Scientist: What surface does the binder cover on this target, a START-like domain-containing protein from Bacteroidales?

Colleague: It spans an acidic helix and neighbouring strands and loops bearing tryptophan and valine side chains. All structures and binding effects here are computed, not measured.

Scientist: The target sequence is MTKEKFHIEYDMRNTPVAMLWSYISTAYGLKEWFADNARQTGKEVVLDWNGVEQTVQIVAIRTDKFVRYHWAEENDKSYFELRISQSELTDGTMLTVTDFAEPDDVEEAKDLWNYQIETLQRILGCV

The starting minibinder is MSEEEEKKVQEYLARLKKARKEGNFKEVFLEVMEEAMEKGEPKVLVELLERVANHRLYFAALIRDGLVPEVLEVLQKAKEAAEQ

A model of the two together, with the target as the first chain:
């Protein structure tokens, strides 16, 4: 089964890079917007939604730049990536999500990311 | 799991995928759960629920439609039955 790679860019306005980094790269940050709860042991982050745990593994990380997570249950090399950059148009902070999904799931996956990132944007004041 | 059981799981997943896209996921999910229980197919039901819970889009649908408690209840009962 071939998954399609896709990207979504989000304007994080004037959010400081270090603040955004803390929300995307740590269990303490992820539990505020991505999951109901989260805990980290080494390279593994256990995420909880409504009492159901799912594990992601940090497979690549560069402080203040990007973090890649692999869903531990996936038997392929897919990942999702959260990458911080500076917008050339606004000099503001940008967040780029990279993910993989089967072609007929890509639009639904983008809708889910939009929903979850909207929560993060509200927390950070990026409305 | 047998090839026949895997085929049944895939058929249920296809119905749920269609329901996910059409917005009637709760109704179809409950129908699938009842159908699998009535046919006495506990291995198929458990495997189906594990795949649904471990897939981001299916899991998001479970949360949106308030179905996580039902999934946990069925999985608990199936695990207890398997531990005889």
């Amino acid at each position: 089964m071939t998954k399609e790679k896709f990207h979504i860019e989000y304007d994080m306005r004037n959010t400081p890079v270090a603040m955004l980094w803390s929300y995307i790269s740590t269990a303490y940050g992820l539990k505020e917007w991505f999951a109901d709860n989260a805990r980290q042991t080494g390279k593994e982050v256990v995420l909880d939604w409504n009492g159901v745990e799912q594990t992601v593994q940090i497979v690549a990380i560069r402080t203040d730049k990007f973090v890649r997570y692999h869903w531990a249950e996936e038997n392929d090399k897919s990942y999702f990536e959260l990458r911080i950059s500076q917008s050339e148009l606004t000099d503001g902070t940008m967040l780029t999500v990279t993910d993989f999904a089967e072609p007929d799931d890509v639009e639904e996956a983008k809708d889910l990311w939009n929903y979850q990132i909207e929560t993060l944007q509200r927390i950070l004041g990026c409305v | 799991m047998s090839e026949e059981e895997e085929k049944k799981v895939q058929e249920y997943l296809a119905r749920l995928k269609k329901a996910r896209k059409e917005g009637n996921f709760k109704e179809v999910f409950l129908e699938v759960m009842e159908e699998a229980m009535e046919k006495g197919e506990p291995k198929v039901l458990v495997e189906l629920l594990e795949r649904v819970a471990n897939h981001r889009l299916y899991f998001a649908a479970l949360i949106r439609d308030g179905l996580v408690p039902e999934v946990l209840e069925v999985l608990q009962k199936a695990k207890e039955a398997a531990e005889q």

How do they meet?

Colleague: Lys17, Arg20 and Lys21 in the binder's first helix form salt bridges across target Glu102, Asp104, Asp105 and Glu108. Its fourth helix rests against target Trp49, Val52, Trp71 and Leu112. Each step swaps binder residues in the current lead, initially this design.

Scientist: Evaluate the effect of Asn54Gln on affinity.

Colleague: No discernible effect is predicted. Binder Asn54 rests against target Glu73, whereas the longer glutamine only grazes target Glu73 and Gln54. Binder Arg56 also loses its hydrogen bond to target Gln116. The lead stays.

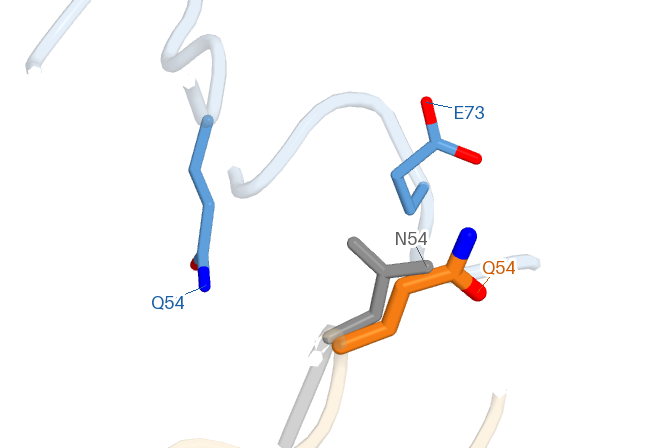
Asn54Gln near target Gln54 and Glu73, with the old side chain gray, the new one orange and target residues blue. Here and below, any dashes link polar atoms that lie close in one sampled model; some don't hold up in repeat predictions, and the text doesn't count them.

Scientist: What's the binding outcome of Lys17Arg/Arg56His/Phe59Tyr?

Colleague: A large predicted reduction, with no reliable placement of the binder. The swaps touch Lys17's salt bridges, Arg56's contacts with target Trp71, Leu112 and Gln116, and Phe59's packing on target Trp49 and Val52. No single swap can be blamed.

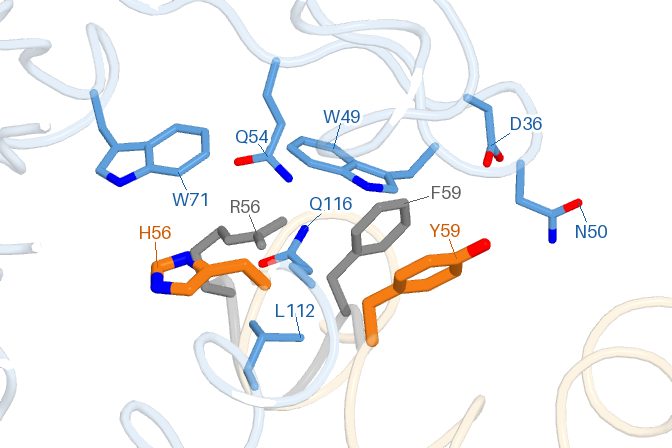
Arg56His and Phe59Tyr near target Trp49, Trp71, Leu112 and Gln116.

Scientist: Would Arg56Lys/Phe59Gln/Leu72Met be a gain or a loss?

Colleague: A predicted loss. Lysine trades the arginine's contacts for a salt bridge to target Asp99. Glutamine keeps target Trp49 but loses Val52, which methionine only brushes, and binder Leu57 leaves target Ala109. The new bridge apparently cannot repay the thinner packing.

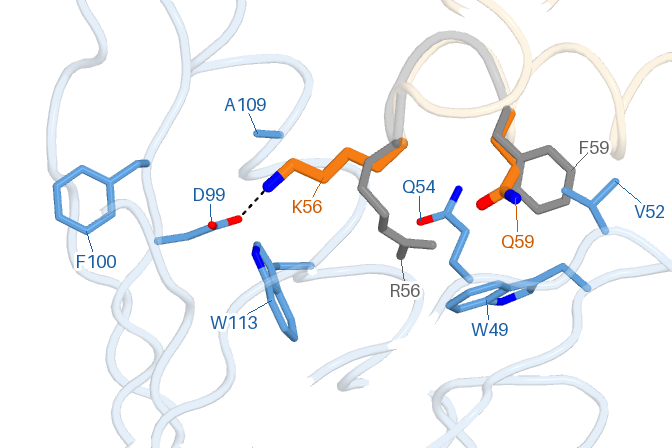
Arg56Lys and Phe59Gln near target Trp49, Val52 and Asp99.

Scientist: How does His55Tyr affect affinity?

Colleague: Predicted affinity decreases. The loop histidine hardly reaches target Asp105, while tyrosine hydrogen-bonds to it. Binder Lys21 gains packing on target Asp104, but Lys17 loses its bridge to Asp105, so the new bond may come at a charged partner's expense.

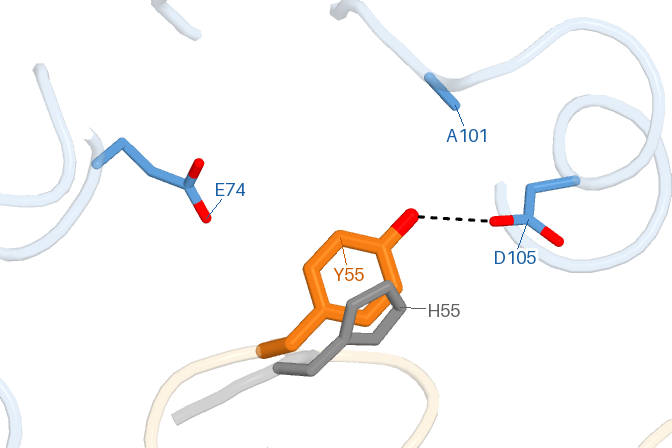
His55Tyr near target Glu74, Ala101 and Asp105.

Scientist: What's the outcome of Lys21Asn/Ile63Glu/Val68Ser?

Colleague: A large reduction in modelled binding, and no dependable pose. Lys21's charge beside target Glu108 disappears, while polar groups replace the hydrocarbon against target Trp49 and Asn50. Any of these could contribute.

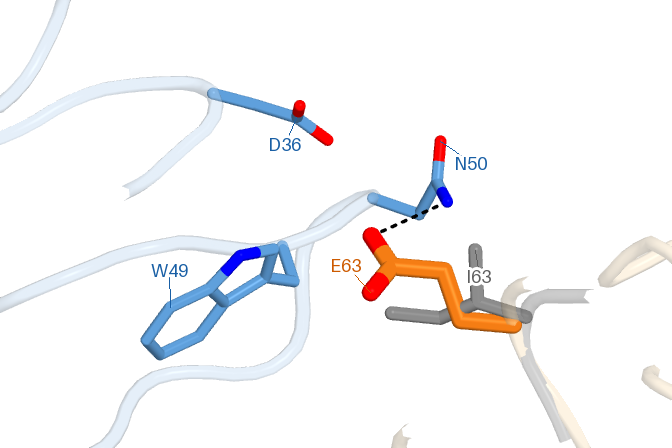
Ile63Glu near target Asp36, Trp49 and Asn50.

Scientist: Is Arg20His a gain or a loss?

Colleague: A large predicted loss, leaving the binder's position uncertain. Arg20, in the first helix, bridges target Asp105 and Glu108. Histidine is shorter and mostly uncharged, so it probably cannot hold those carboxylates.

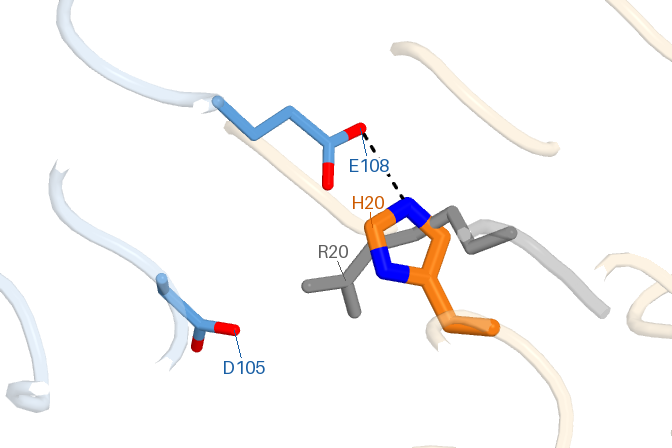
Arg20His near target Asp105 and Glu108.

Scientist: Evaluate the effect of Ala82Glu.

Colleague: No discernible change in computed affinity. Neither side chain makes lasting contact with the target from this spot near the end of the binder's last helix. The swap is not kept.

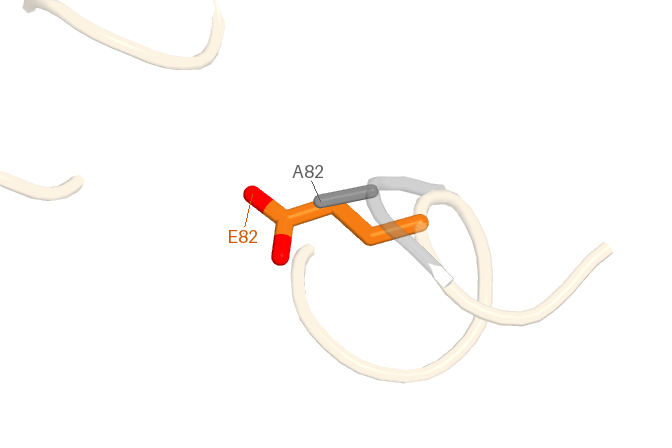
Ala82Glu, with no target residue close enough to draw.

Scientist: What comes of Lys17Phe/Leu57Phe/Ile63Met?

Colleague: A large predicted reduction, without a trustworthy pose. Phenylalanine cannot make Lys17's salt bridges. The other swaps reshape Leu57, which lies along the target's acidic helix, and Ile63, which meets target Trp49. Their effects are entangled.

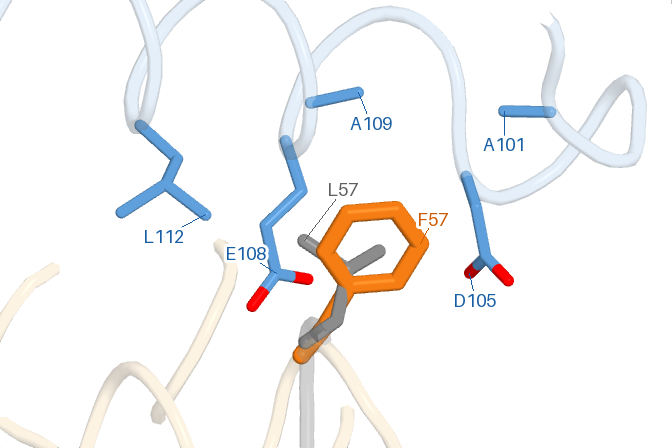
Leu57Phe near target Asp105, Glu108, Ala109 and Leu112.

Scientist: Would Leu57Pro be a gain or a loss?

Colleague: A large loss in the prediction, which finds no convincing placement. Leucine nestles against target Asp105, Glu108, Ala109 and Leu112. Proline lacks that reach and may also distort the binder's fourth helix.

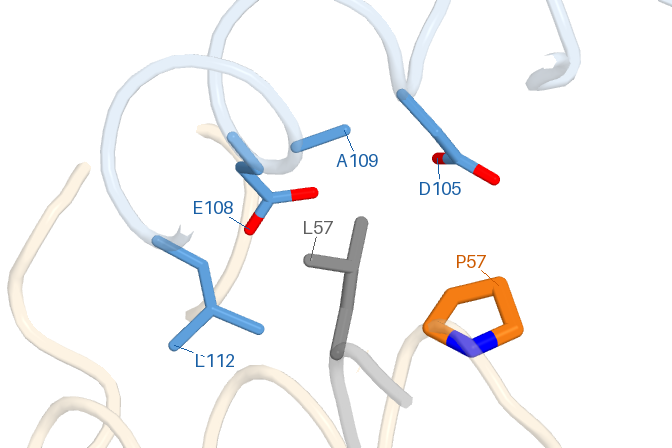
Leu57Pro near target Asp105, Glu108, Ala109 and Leu112.

Scientist: What does Ala53Met/His55Ser/Ile63Val do to affinity?

Colleague: Nothing discernible is predicted. Methionine keeps the backbone hydrogen bond to target Gln54 and adds packing on target Val52. However, serine makes no stable contact, valine only skims target Trp49 and Asn50, and binder Leu57 loses target Ala109 and Leu112. These changes may cancel, and the starting design still leads.

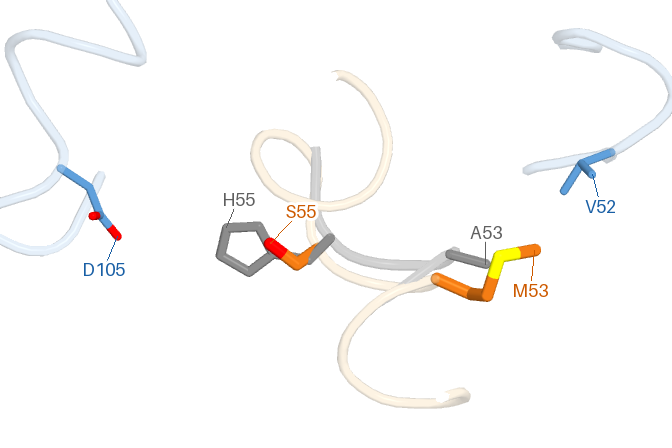
Ala53Met and His55Ser near target Val52 and Asp105.

Scientist: What's the binding outcome of Leu57His/Phe59Asn/Val68Asn?

Colleague: A large computed reduction, with the pose unresolved. All three replace nonpolar side chains with polar ones, facing the target's helix, its Trp49 and Val52, and its Asn50 respectively. Lost hydrophobic packing is a plausible shared cause.

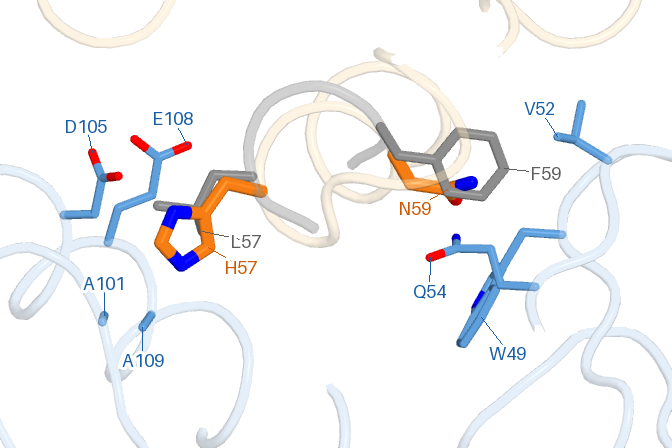
Leu57His and Phe59Asn near target Trp49, Val52, Asp105 and Glu108.

Scientist: Is Leu57Phe alone a gain or a loss?

Colleague: A large predicted loss, again with no reliable pose, so this swap could by itself account for the earlier result with Lys17Phe and Ile63Met. Phenylalanine is hydrophobic too, which suggests the site along the target's helix needs leucine's shape.

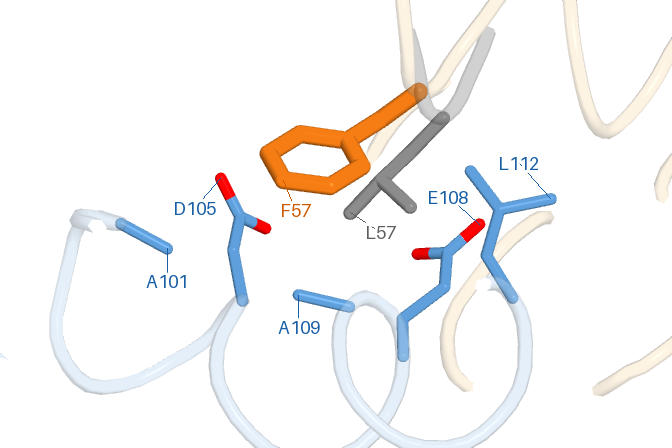
Leu57Phe near target Ala101, Asp105, Glu108, Ala109 and Leu112.

Scientist: Evaluate the effect of Phe59Leu.

Colleague: Predicted affinity increases, making this the current lead. Leucine packs against target Trp49 and Val52 as phenylalanine does, while binder Lys21 gains packing on target Asp104 and Ile63 on target Asn50. A smaller side chain that remains nonpolar may let the binder settle more closely.

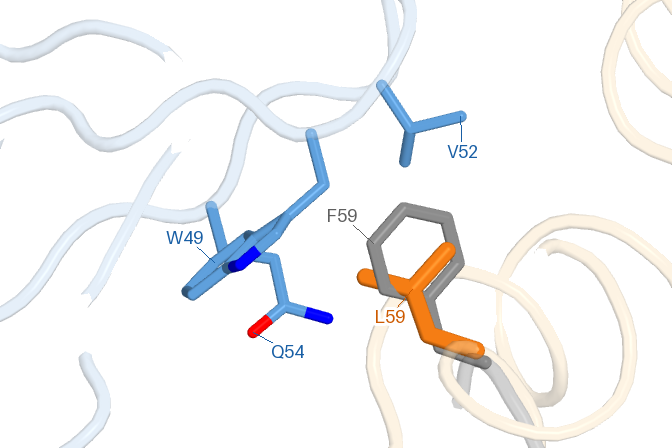
Phe59Leu near target Trp49, Val52 and Gln54.

Scientist: On that lead, what's the outcome of Ala53Leu/Leu57Tyr/Val68Leu?

Colleague: A large reduction in modelled binding, with no credible placement. Side chains grow beside target Gln54, Asp105 and Asn50. The ring at binder position 57 is a suspect, given Leu57Phe, but this step does not isolate it.

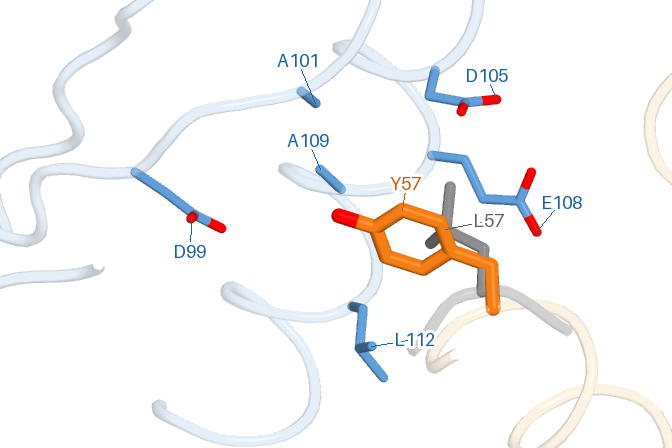
Leu57Tyr near target Asp105, Glu108, Ala109 and Leu112.

Scientist: Would Lys21Glu/Ala53Arg/Val68Lys be a gain or a loss?

Colleague: A large expected loss, and the pose is uncertain. In the lead, Lys21 bridges target Asp105 and Glu108 and hydrogen-bonds to the Asp104 backbone. Glutamate would likely be repelled there, though the long, charged newcomers at 53 and 68 may also matter.

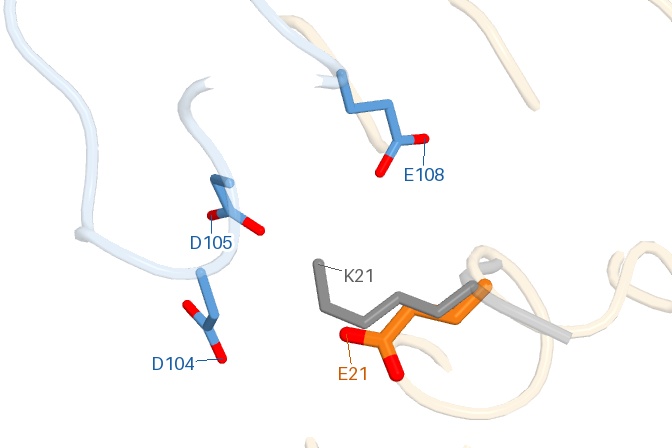
Lys21Glu near target Asp104, Asp105 and Glu108.

Scientist: How does Arg56Phe affect affinity?

Colleague: Computed affinity decreases. The lead's arginine lies against target Trp71, Leu112 and Trp113, bridges Asp99 and hydrogen-bonds to Gln116. Phenylalanine holds no lasting contact, and the binder sits differently. The site seems to favor a long stem with a polar, charged tip.

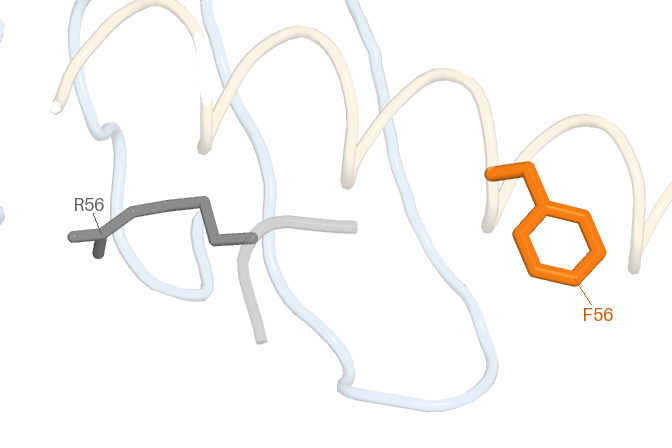
Arg56Phe, with the old binder laid onto the new pose and no target residue close enough to draw.

Scientist: What's the binding outcome of Ala53Met/Ile63Val/Val68Ala?

Colleague: A predicted improvement, so this becomes the current lead. Methionine adds packing on target Val52 and retains the backbone bond to target Gln54. The smaller valine and alanine still meet target Trp49 and Asn50, respectively. Binder Asn54 gains a hydrogen bond to target Gln54, and Leu72 gains target Gly51 and Val52. Meanwhile binder Arg56 loses target Asp99 and Trp113, and Lys21 its packing on Asp104.

Ala53Met and Ile63Val also appear in the earlier neutral step, but with His55Ser and without Phe59Leu or Val68Ala, so no one swap earns the credit.

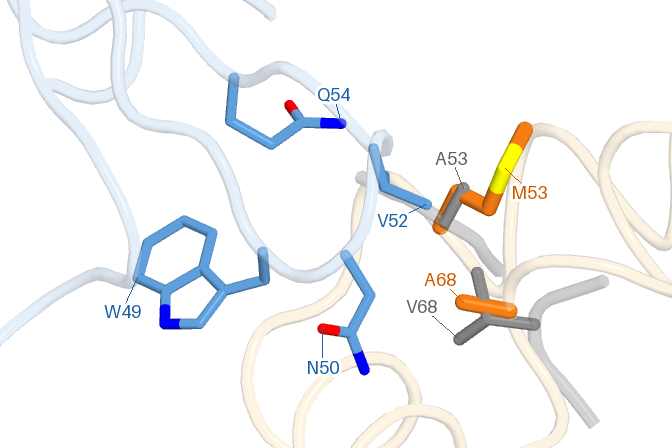
Ala53Met and Val68Ala near target Trp49, Asn50, Val52 and Gln54.

Scientist: Which design is best overall?

Colleague: That one, carrying Ala53Met/Phe59Leu/Ile63Val/Val68Ala. Its predicted binding is far better than the start's, with a confidently modelled interface.

Its sequence is MSEEEEKKVQEYLARLKKARKEGNFKEVFLEVMEEAMEKGEPKVLVELLERVMNHRLYLAALVRDGLAPEVLEVLQKAKEAAEQ

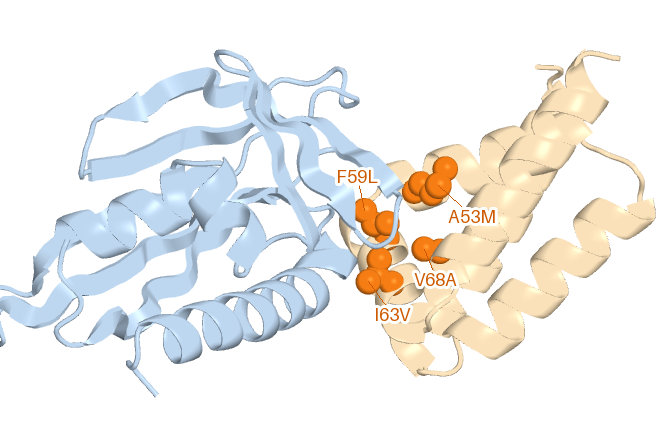
The final complex, with the target pale blue, the binder pale orange and side chains that differ from the start as orange spheres.

Scientist: So what does this target want from a binder?

Colleague: The predictions favor positive side chains at binder positions 17, 20 and 21, facing target Asp104, Asp105 and Glu108, with the clearest evidence for Arg20. They favor Leu57 along that same helix, Ala60 against target Leu112, and Arg56 reaching target Trp71 and Gln116.

Around target Trp49, Asn50 and Val52, they favor nonaromatic hydrocarbon at binder position 59, as in leucine, along with Leu72 and the combination of Met53, Val63 and Ala68.

They argue against rings at 57, histidine at 20, phenylalanine at 56 and tyrosine at 55. Stripping charge from the first helix or making the packing positions polar also looks unfavorable, although much of that evidence comes from combined swaps.